Biochemist: The target is MraZ, a transcriptional regulator from Bacteroidota, or possibly one domain of it. The binder is a 79-residue miniprotein.

Target sequence: MVKFIGEYTAKVDDKGRLILPSPFKAAILPGGDLRLVIKKDLFSDCLEMYTYEEWAKESEQVKSRLNFFNRDHSRFWREYMRDRATVEPDEKLGRISVPKRLLEQIGVGKEVVFAGNDHKIEIWAKEAFDNNKLNDSDYLTLAENILG

Starting binder: SWEEILINATPEELREYLKIGRKSKGFRKQFFDQLYALNDENFERLIAVLSESDDLYNEFMDGFDEYFDDEEEEFLRNQ

Predicted complex (target, then binder):
């Protein structure tokens, strides 16, 4: 099971090309399937990036709850699949080309943060990531409400 | 050695190497092969230096495209 931990700043070139942090590249390479599935997160101003294997597992769980003869379920599935992109880092450099439209949706200028979120990687505009941090007090309150 | 040259290169030196690589397939191959052979720490440091300038970073990415195309061409030729 591939896990992603750590936060790494990276530069975006004028064509939307990025270099994956070495630890994330190293986590993906042994699996042999380098494809990554990307979509903007519904709730946060970040992109979510999954290995193809992890995305297939999660999407199949969602799909298994749907009845495709039901209009609302078919509409949901269409939107669930909308605007996903597949990218594949090269084995040497770890370069990926993220569609500029996706980067624009999250306000990326020249820098991103790749943030490991266990089974997925998040991509944030550098400023947005820095501004989204909870202070210790709010984090402790949130943690107590959830775990407490 | 190439490792020492790469890890000590200034942005200006890297720009020069990329320019030479645009004109020389052999130099381009050597530059990127050696960059790939760096350990993770030195690789990340080199990427940080390349990232100091938008133009340098774009030239680096374009140079890699040419290197990748060269590698695919060589693979097909050797079939």
């Amino acid at each position: 099971m591939v896990k992603f931990i750590g936060e790494y700043t990276a530069k975006v070139d004028d064509k939307g090309r990025l270099i994956l942090p070495s630890p994330f590249k190293a986590a993906i390479l042994p699996g042999g399937d380098l494809r990554l599935v990307i979509k903007k997160d519904l709730f946060s101003d970040c992109l979510e990036m999954y290995t193809y294997e992890e995305w297939a597992k999660e999407s199949e769980q969602v799909k298994s709850r749907l009845n495709f003869f039901n209009r609302d379920h078919s509409r949901f599935w269409r939107e669930y699949m909308r605007d996903r992109a597949t990218v594949e880092p090269d084995e040497k450099l770890g370069r990926i080309s993220v569609p500029k439209r996706l980067l624009e949706q999250i306000g990326v200028g020249k820098e991103v943060v790749f943030a490991g979120n266990d089974h997925k990687i998040e991509i944030w505009a550098k400023e947005a990531f820095d501004n989204n941090k909870l202070n210790d007090s709010d984090y402790l309150t949130l943690a107590e409400n959830i775990l407490g | 050695s190439w490792e020492e040259i790469l890890i000590n290169a200034t942005p200006e030196e890297l720009r020069e190497y990329l320019k030479i690589g645009r004109k020389s397939k052999g130099f381009r191959k050597q530059f990127f092969d050696q960059l790939y052979a760096l350990n993770d720490e030195n690789f990340e440091r080199l990427i940080a230096v390349l990232s100091e300038s938008d133009d340098l970073y774009n030239e680096f990415m374009d140079g890699f495209d040419e290197y990748f195309d060269d590698e695919e061409e060589e693979f097909l030729r050797n079939q």

Where is the site?

Structural biologist: It spans the target's strands and loops from Lys11 to Ile19, a helix at Ser22, and the stretch from Asp90 to Arg95, with Lys110 alongside. Every structure and binding outcome here is a computed prediction, and none is measured.

Biochemist: Round one pairs Y57W with N58R in binder helix 5. Tyr57 lies against target Lys11, Val12 and Asp13 and hydrogen-bonds to the Lys11 backbone, while Asn58 bonds to the Asp14 backbone. Does the pair favour binding or disfavour it?

Structural biologist: Disfavours it, by prediction. No reliable placement emerges. Tryptophan may be too bulky, or arginine unwelcome on this basic surface, but their effects can't be separated.

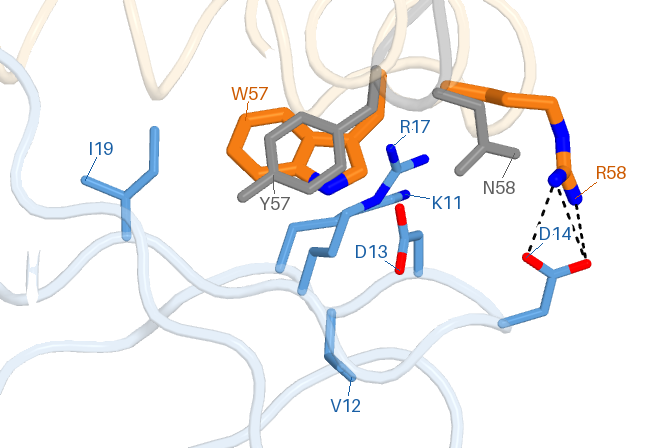
Y57W and N58R near target Lys11 to Asp14, with old side chains gray, new ones orange and target residues blue. Each close-up shows one of several predicted models, with close polar atoms joined by dashes; the text counts only contacts that most of the models share.

Biochemist: Round two is E44D in helix 4, where Glu44 rests on target Ser22 and hydrogen-bonds to its side chain and backbone. Is binding increased, decreased or unchanged?

Structural biologist: Essentially unchanged, as modelled. The shorter aspartate keeps the side-chain bond, which apparently suffices. The starting design remains the current lead.

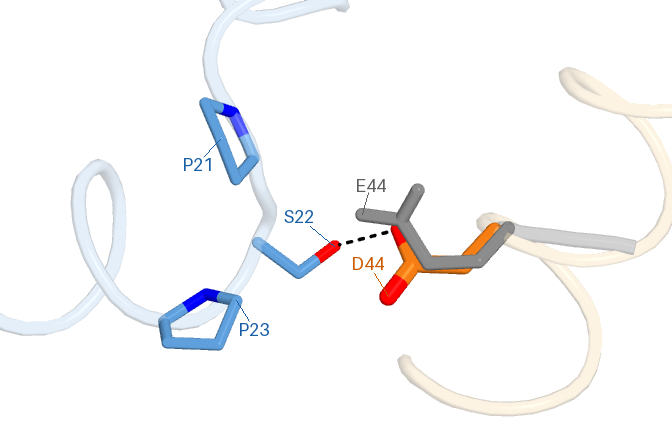
E44D beside target Pro21, Ser22 and Pro23.

Biochemist: Round three, Y57I, replaces the ring lying along target Lys11 to Asp13. How would you describe its impact?

Structural biologist: Strongly negative, the prediction says, and the binder's position becomes uncertain. A branched side chain probably can't reproduce the ring's flat contact with the strand.

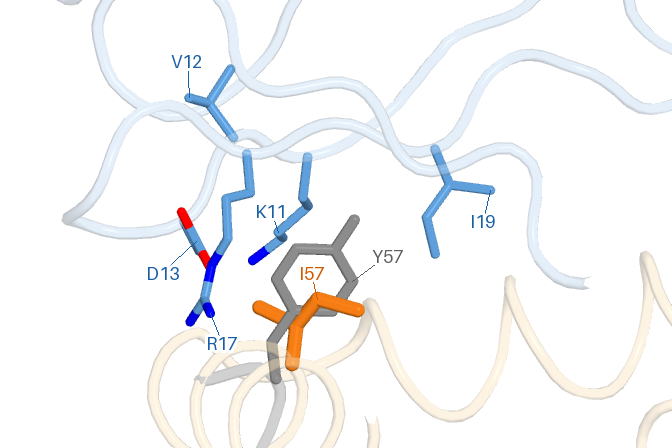
Y57I beside target Lys11, Val12 and Asp13.

Biochemist: Round four puts F43P into helix 4, where Phe43 touches target Leu93. Does that help binding or hinder it?

Structural biologist: Neither, it seems from the model, and it isn't kept. Proline only grazes target Ser22, and some contacts elsewhere disappear. Proline also tends to strain helices, so the tolerance is unexplained.

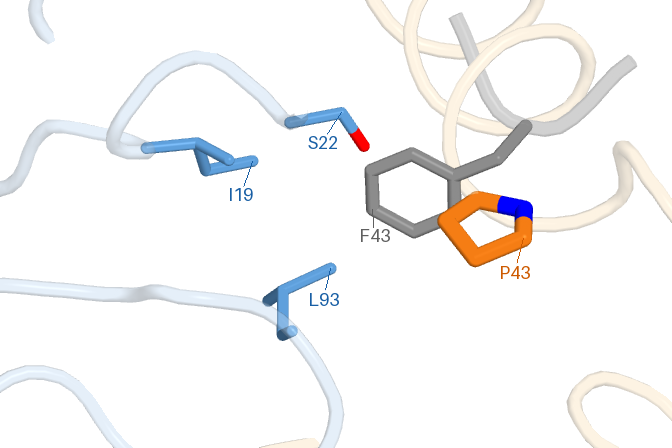
F43P with target Ile19, Ser22 and Leu93.

Biochemist: Round five is M61Y in helix 5. Met61 nestles among target Asp13, Arg17, Leu18, Ile19 and Arg95, and its backbone hydrogen-bonds to Arg95. How do you classify the effect?

Structural biologist: Predicted binding is sharply decreased, with no dependable bound arrangement. Flexible methionine presumably fits a space that a rigid ring can't.

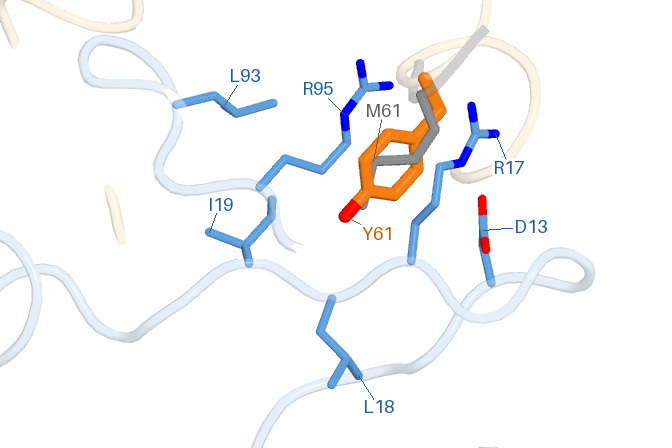
M61Y among target Asp13, Arg17, Leu18, Ile19 and Arg95.

Biochemist: Round six is F60Y, next door, where Phe60 contacts target Leu93. What is the impact?

Structural biologist: Negative, most likely. The model can't settle on a complex, perhaps because the added hydroxyl enters greasy surroundings without a partner.

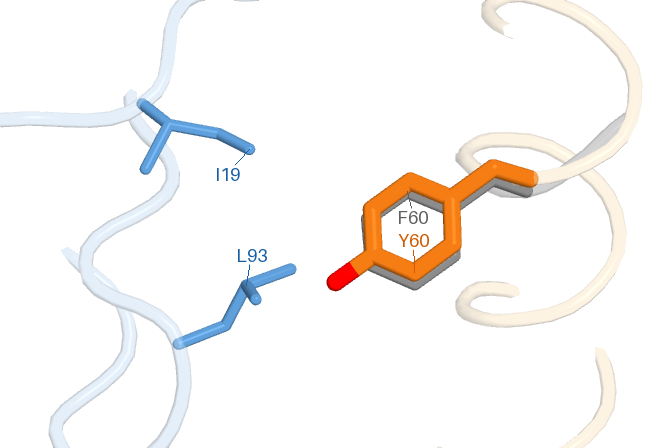
F60Y near target Ile19 and Leu93.

Biochemist: Round seven combines E44D, at target Ser22, with Y57F, which removes the hydroxyl bonded to the target's Lys11 backbone. Is binding favoured or disfavoured?

Structural biologist: Favoured, by prediction, and both mutations enter the current lead. Asp44 still bonds to Ser22, while Phe57 keeps the ring's contacts and reaches target Ile19. Since E44D alone is neutral, Y57F probably supplies the gain, suggesting that the ring matters more than its hydrogen bond.

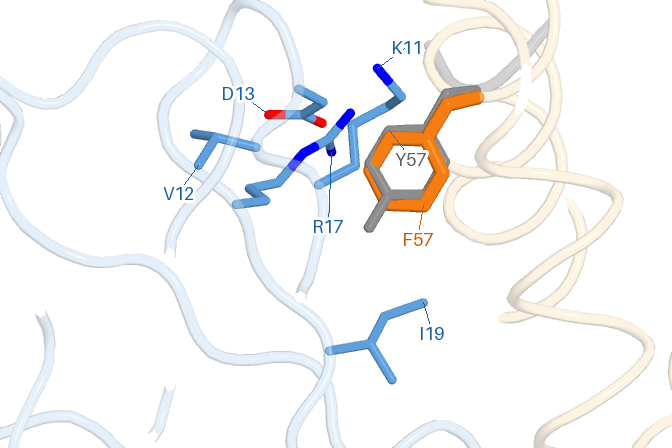
Y57F with target Lys11, Val12, Asp13 and Ile19.

Biochemist: Round eight is D65S in helix 5. Asp65 forms salt bridges with target Arg17 and Arg95. Does binding rise, fall or hold?

Structural biologist: It falls steeply in the prediction, leaving no trustworthy pose. Losing the charge between two arginines is a tempting explanation, but this variant doesn't establish it.

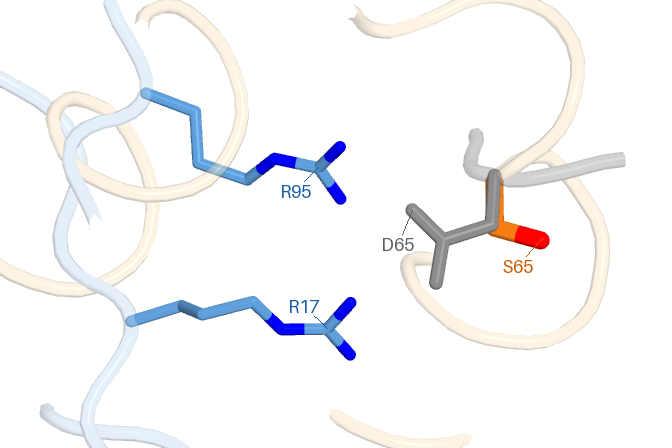
D65S near target Arg17 and Arg95, with the variant laid onto the earlier design's pose.

Biochemist: Round nine, D65P, replaces the same bridging aspartate. How would you describe that?

Structural biologist: Negligible in effect, as computed, so Asp65 stays. Proline makes no lasting target contact, while binder Met61 regains target Leu18 and binder Phe64 loses Asp90. The salt bridges vanish here too, so their loss alone can't explain serine's result, and the contacts leave the difference unresolved.

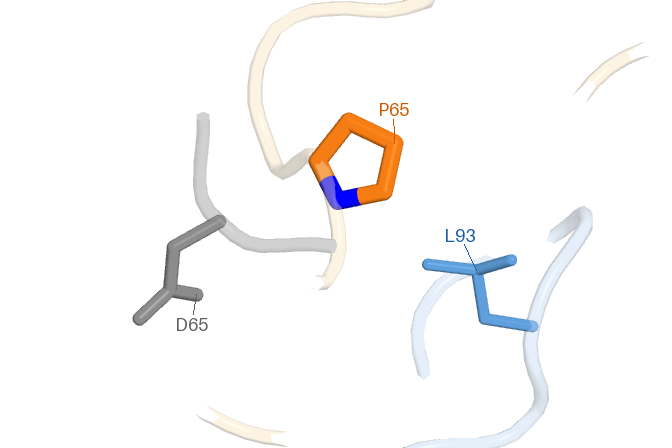
D65P with target Leu93, the old binder laid onto the new pose.

Biochemist: Round ten is F64L in helix 5, where Phe64 sits against target Asp90, Leu93 and Arg95. Does it favour binding or disfavour it?

Structural biologist: Favours it in the model, and it joins the current lead. Leucine keeps Leu93 and Arg95. Binder Leu35 now meets Leu93, and binder Phe43 and Phe60 meet Ile19, although Phe60 leaves Leu93 and Phe57 leaves Ile19. The smaller side chain may let the hydrophobic face settle more snugly.

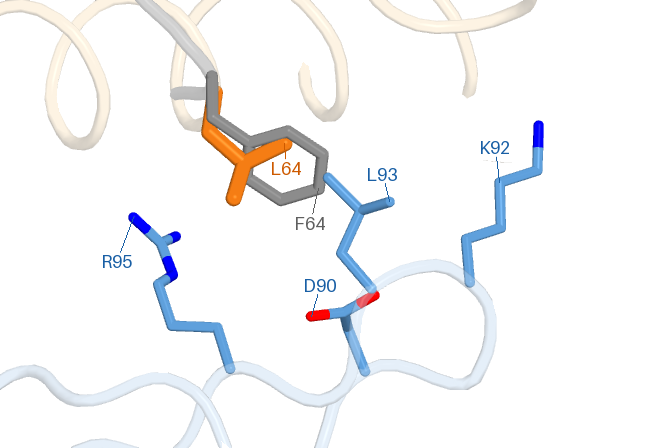
F64L among target Asp90, Lys92, Leu93 and Arg95.

Biochemist: Round eleven is D40G in helix 4, where Asp40 leans on target Ser22. Increased, decreased or unchanged?

Structural biologist: Predicted binding is increased, so glycine is carried forward. Its backbone hydrogen-bonds to Ser22, and binder Asp33 gains a salt bridge to target Lys92, though Leu35 slips off Leu93. Removing the side chain plausibly lets the backbone approach more closely.

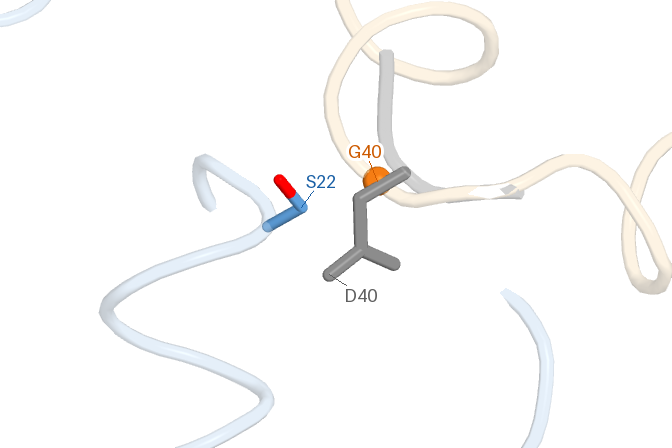
D40G beside target Ser22.

Biochemist: Round twelve is Y36A in helix 3. In the current lead, Tyr36 touches target Lys92 and Leu93. What impact does it have?

Structural biologist: Positive, the model suggests, and it is kept. Alanine touches both residues, and binder Leu35 returns to Leu93. A methyl group seems enough here, and the ring may hold the helix away from that loop.

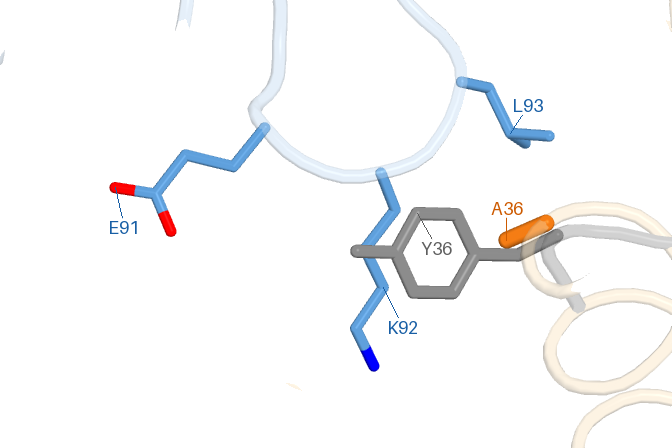
Y36A facing target Glu91, Lys92 and Leu93.

Biochemist: Round thirteen pairs F57A with F60Y. Phe57 covers target Lys11 to Asp13, and Phe60 rests on Ile19. Do they help or hinder?

Structural biologist: They greatly hinder predicted binding. Ala57 has no stable contact, Tyr60 stays on Ile19, and the binder's loop residue Asp54 loses its Lys11 salt bridge and its packing against Lys110. Losing the ring at 57 probably hurts, but F60Y alone is unfavourable in round six, so both may contribute.

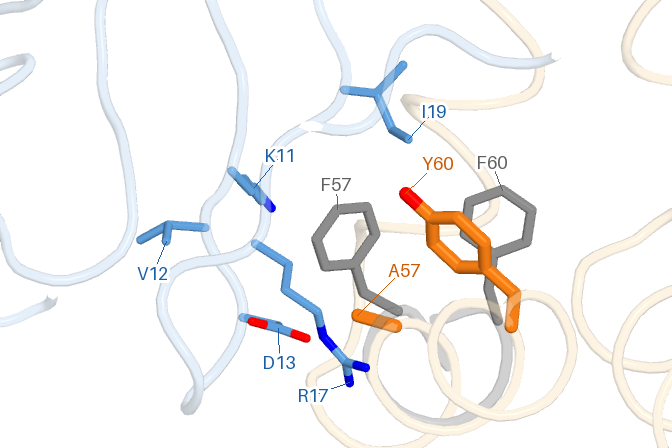
F57A and F60Y near target Lys11, Val12, Asp13 and Ile19.

Biochemist: Round fourteen is F68L in helix 5, where Phe68 now contacts target Asp90 and Arg95. How do you classify it?

Structural biologist: Computed binding is about unchanged, and Phe68 stays. Leucine holds only Asp90. Binder Asp33 and Tyr67 release target Lys92, while binder Phe32 and Phe60 pick up Leu93, so losses and gains may cancel.

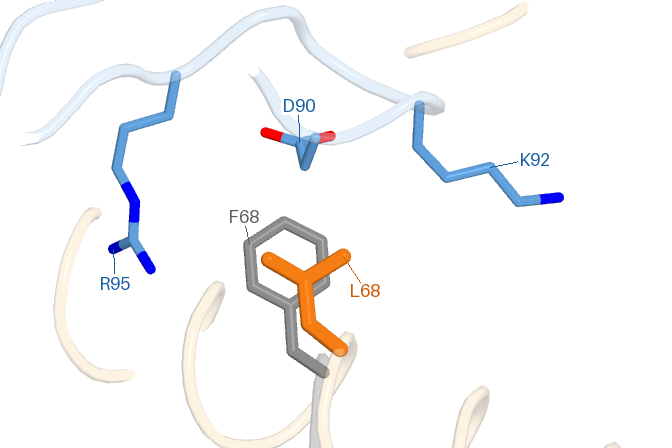
F68L with target Asp90, Lys92 and Arg95.

Biochemist: Round fifteen, D65E, lengthens the acid bridging target Arg17 and Arg95. How would you describe the impact?

Structural biologist: Negative, going by the prediction. Glutamate pairs only with Arg17, and binder Met61 loses its backbone bond to Arg95. The charge is the same, so the extra length probably disturbs the local fit.

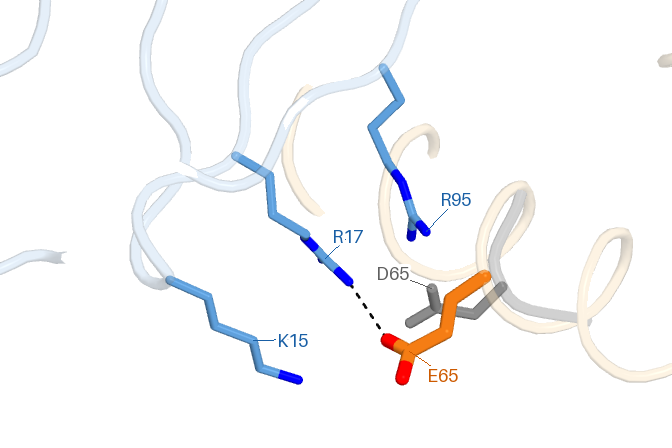
D65E near target Lys15, Arg17 and Arg95.

Biochemist: Round sixteen is R22E in helix 2, where the binder's Arg22 has no persistent target contact. Favourable or unfavourable?

Structural biologist: Neither, as modelled, and it isn't adopted. Glutamate finds no partner either, presumably lying too far away for the charge reversal to matter.

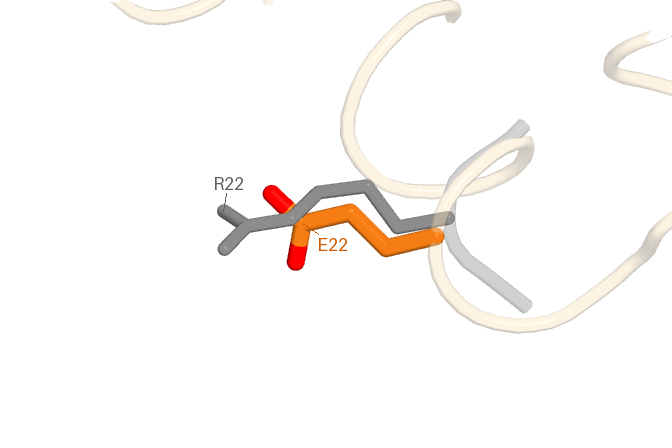
R22E, with no target residue close enough to draw.

Biochemist: Round seventeen is A36W, at the alanine touching target Lys92 and Leu93. Is binding increased, decreased or unchanged?

Structural biologist: Greatly decreased, by prediction. Tryptophan meets Glu91 and Lys92 but misses Leu93, and binder Phe68 loses Arg95. New contacts with target Asp14 and Lys15 don't compensate. As with tyrosine, bulk here probably hampers seating against the loop.

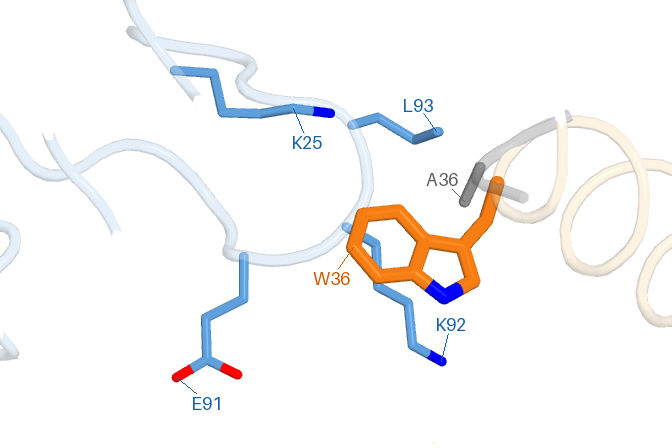
A36W with target Lys25, Glu91, Lys92 and Leu93.

Biochemist: Round eighteen is S53E, in a binder loop where Ser53 just brushes target Lys11. What is its impact?

Structural biologist: Negligible, the model suggests, so serine stays. Glutamate also only skims Lys11, forming no salt bridge despite the opposite charge.

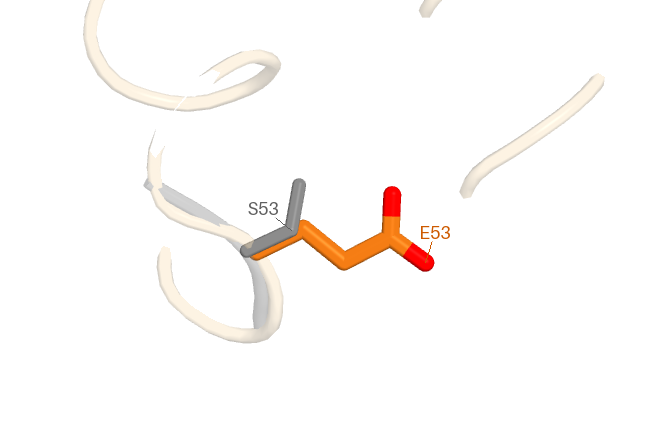
S53E, with no target residue near enough to be shown.

Biochemist: Which design ranks best overall?

Structural biologist: The lead from round twelve, carrying Y36A, D40G, E44D, Y57F and F64L. Its predicted binding is far better than the starting design's, and its interface is modelled with confidence.

Final binder: SWEEILINATPEELREYLKIGRKSKGFRKQFFDQLAALNGENFDRLIAVLSESDDLFNEFMDGLDEYFDDEEEEFLRNQ

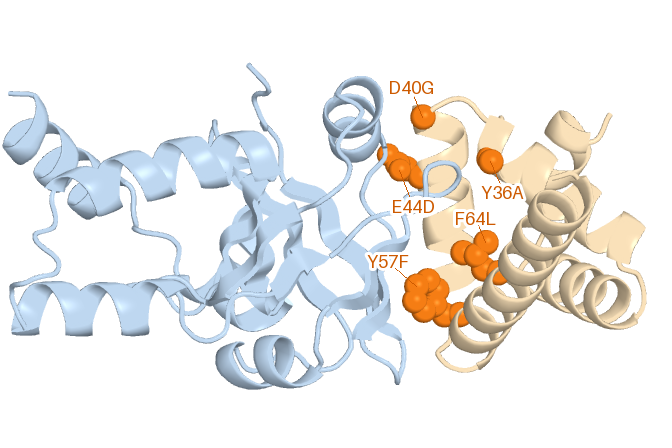
The final complex, with the target pale blue, the binder pale orange and side chains that differ from the start as orange spheres.

Biochemist: So what does this target want from a binder?

Structural biologist: The predictions favour a closely fitted hydrophobic face on helix 5: phenylalanine at 57 along target Lys11 to Asp13, phenylalanine at 60 on Ile19, flexible methionine at 61, and leucine at 64 against Leu93 and Arg95. Around it, binder acids meet target bases, with Asp54 at Lys11 and Lys110, Asp62 at Arg17, Asp65 at Arg17 and Arg95, and Asp33 and Glu71 at Lys92. Small residues are preferred at binder positions 36 and 40, and either acid serves at 44.

They disfavour large rings at 36, tyrosine at 60 or 61, and losing the ring at 57. Serine and glutamate at 65 also fare poorly, although proline is tolerated there. Adding acids at binder positions 22 or 53, where they find no firm partner, brings no predicted gain.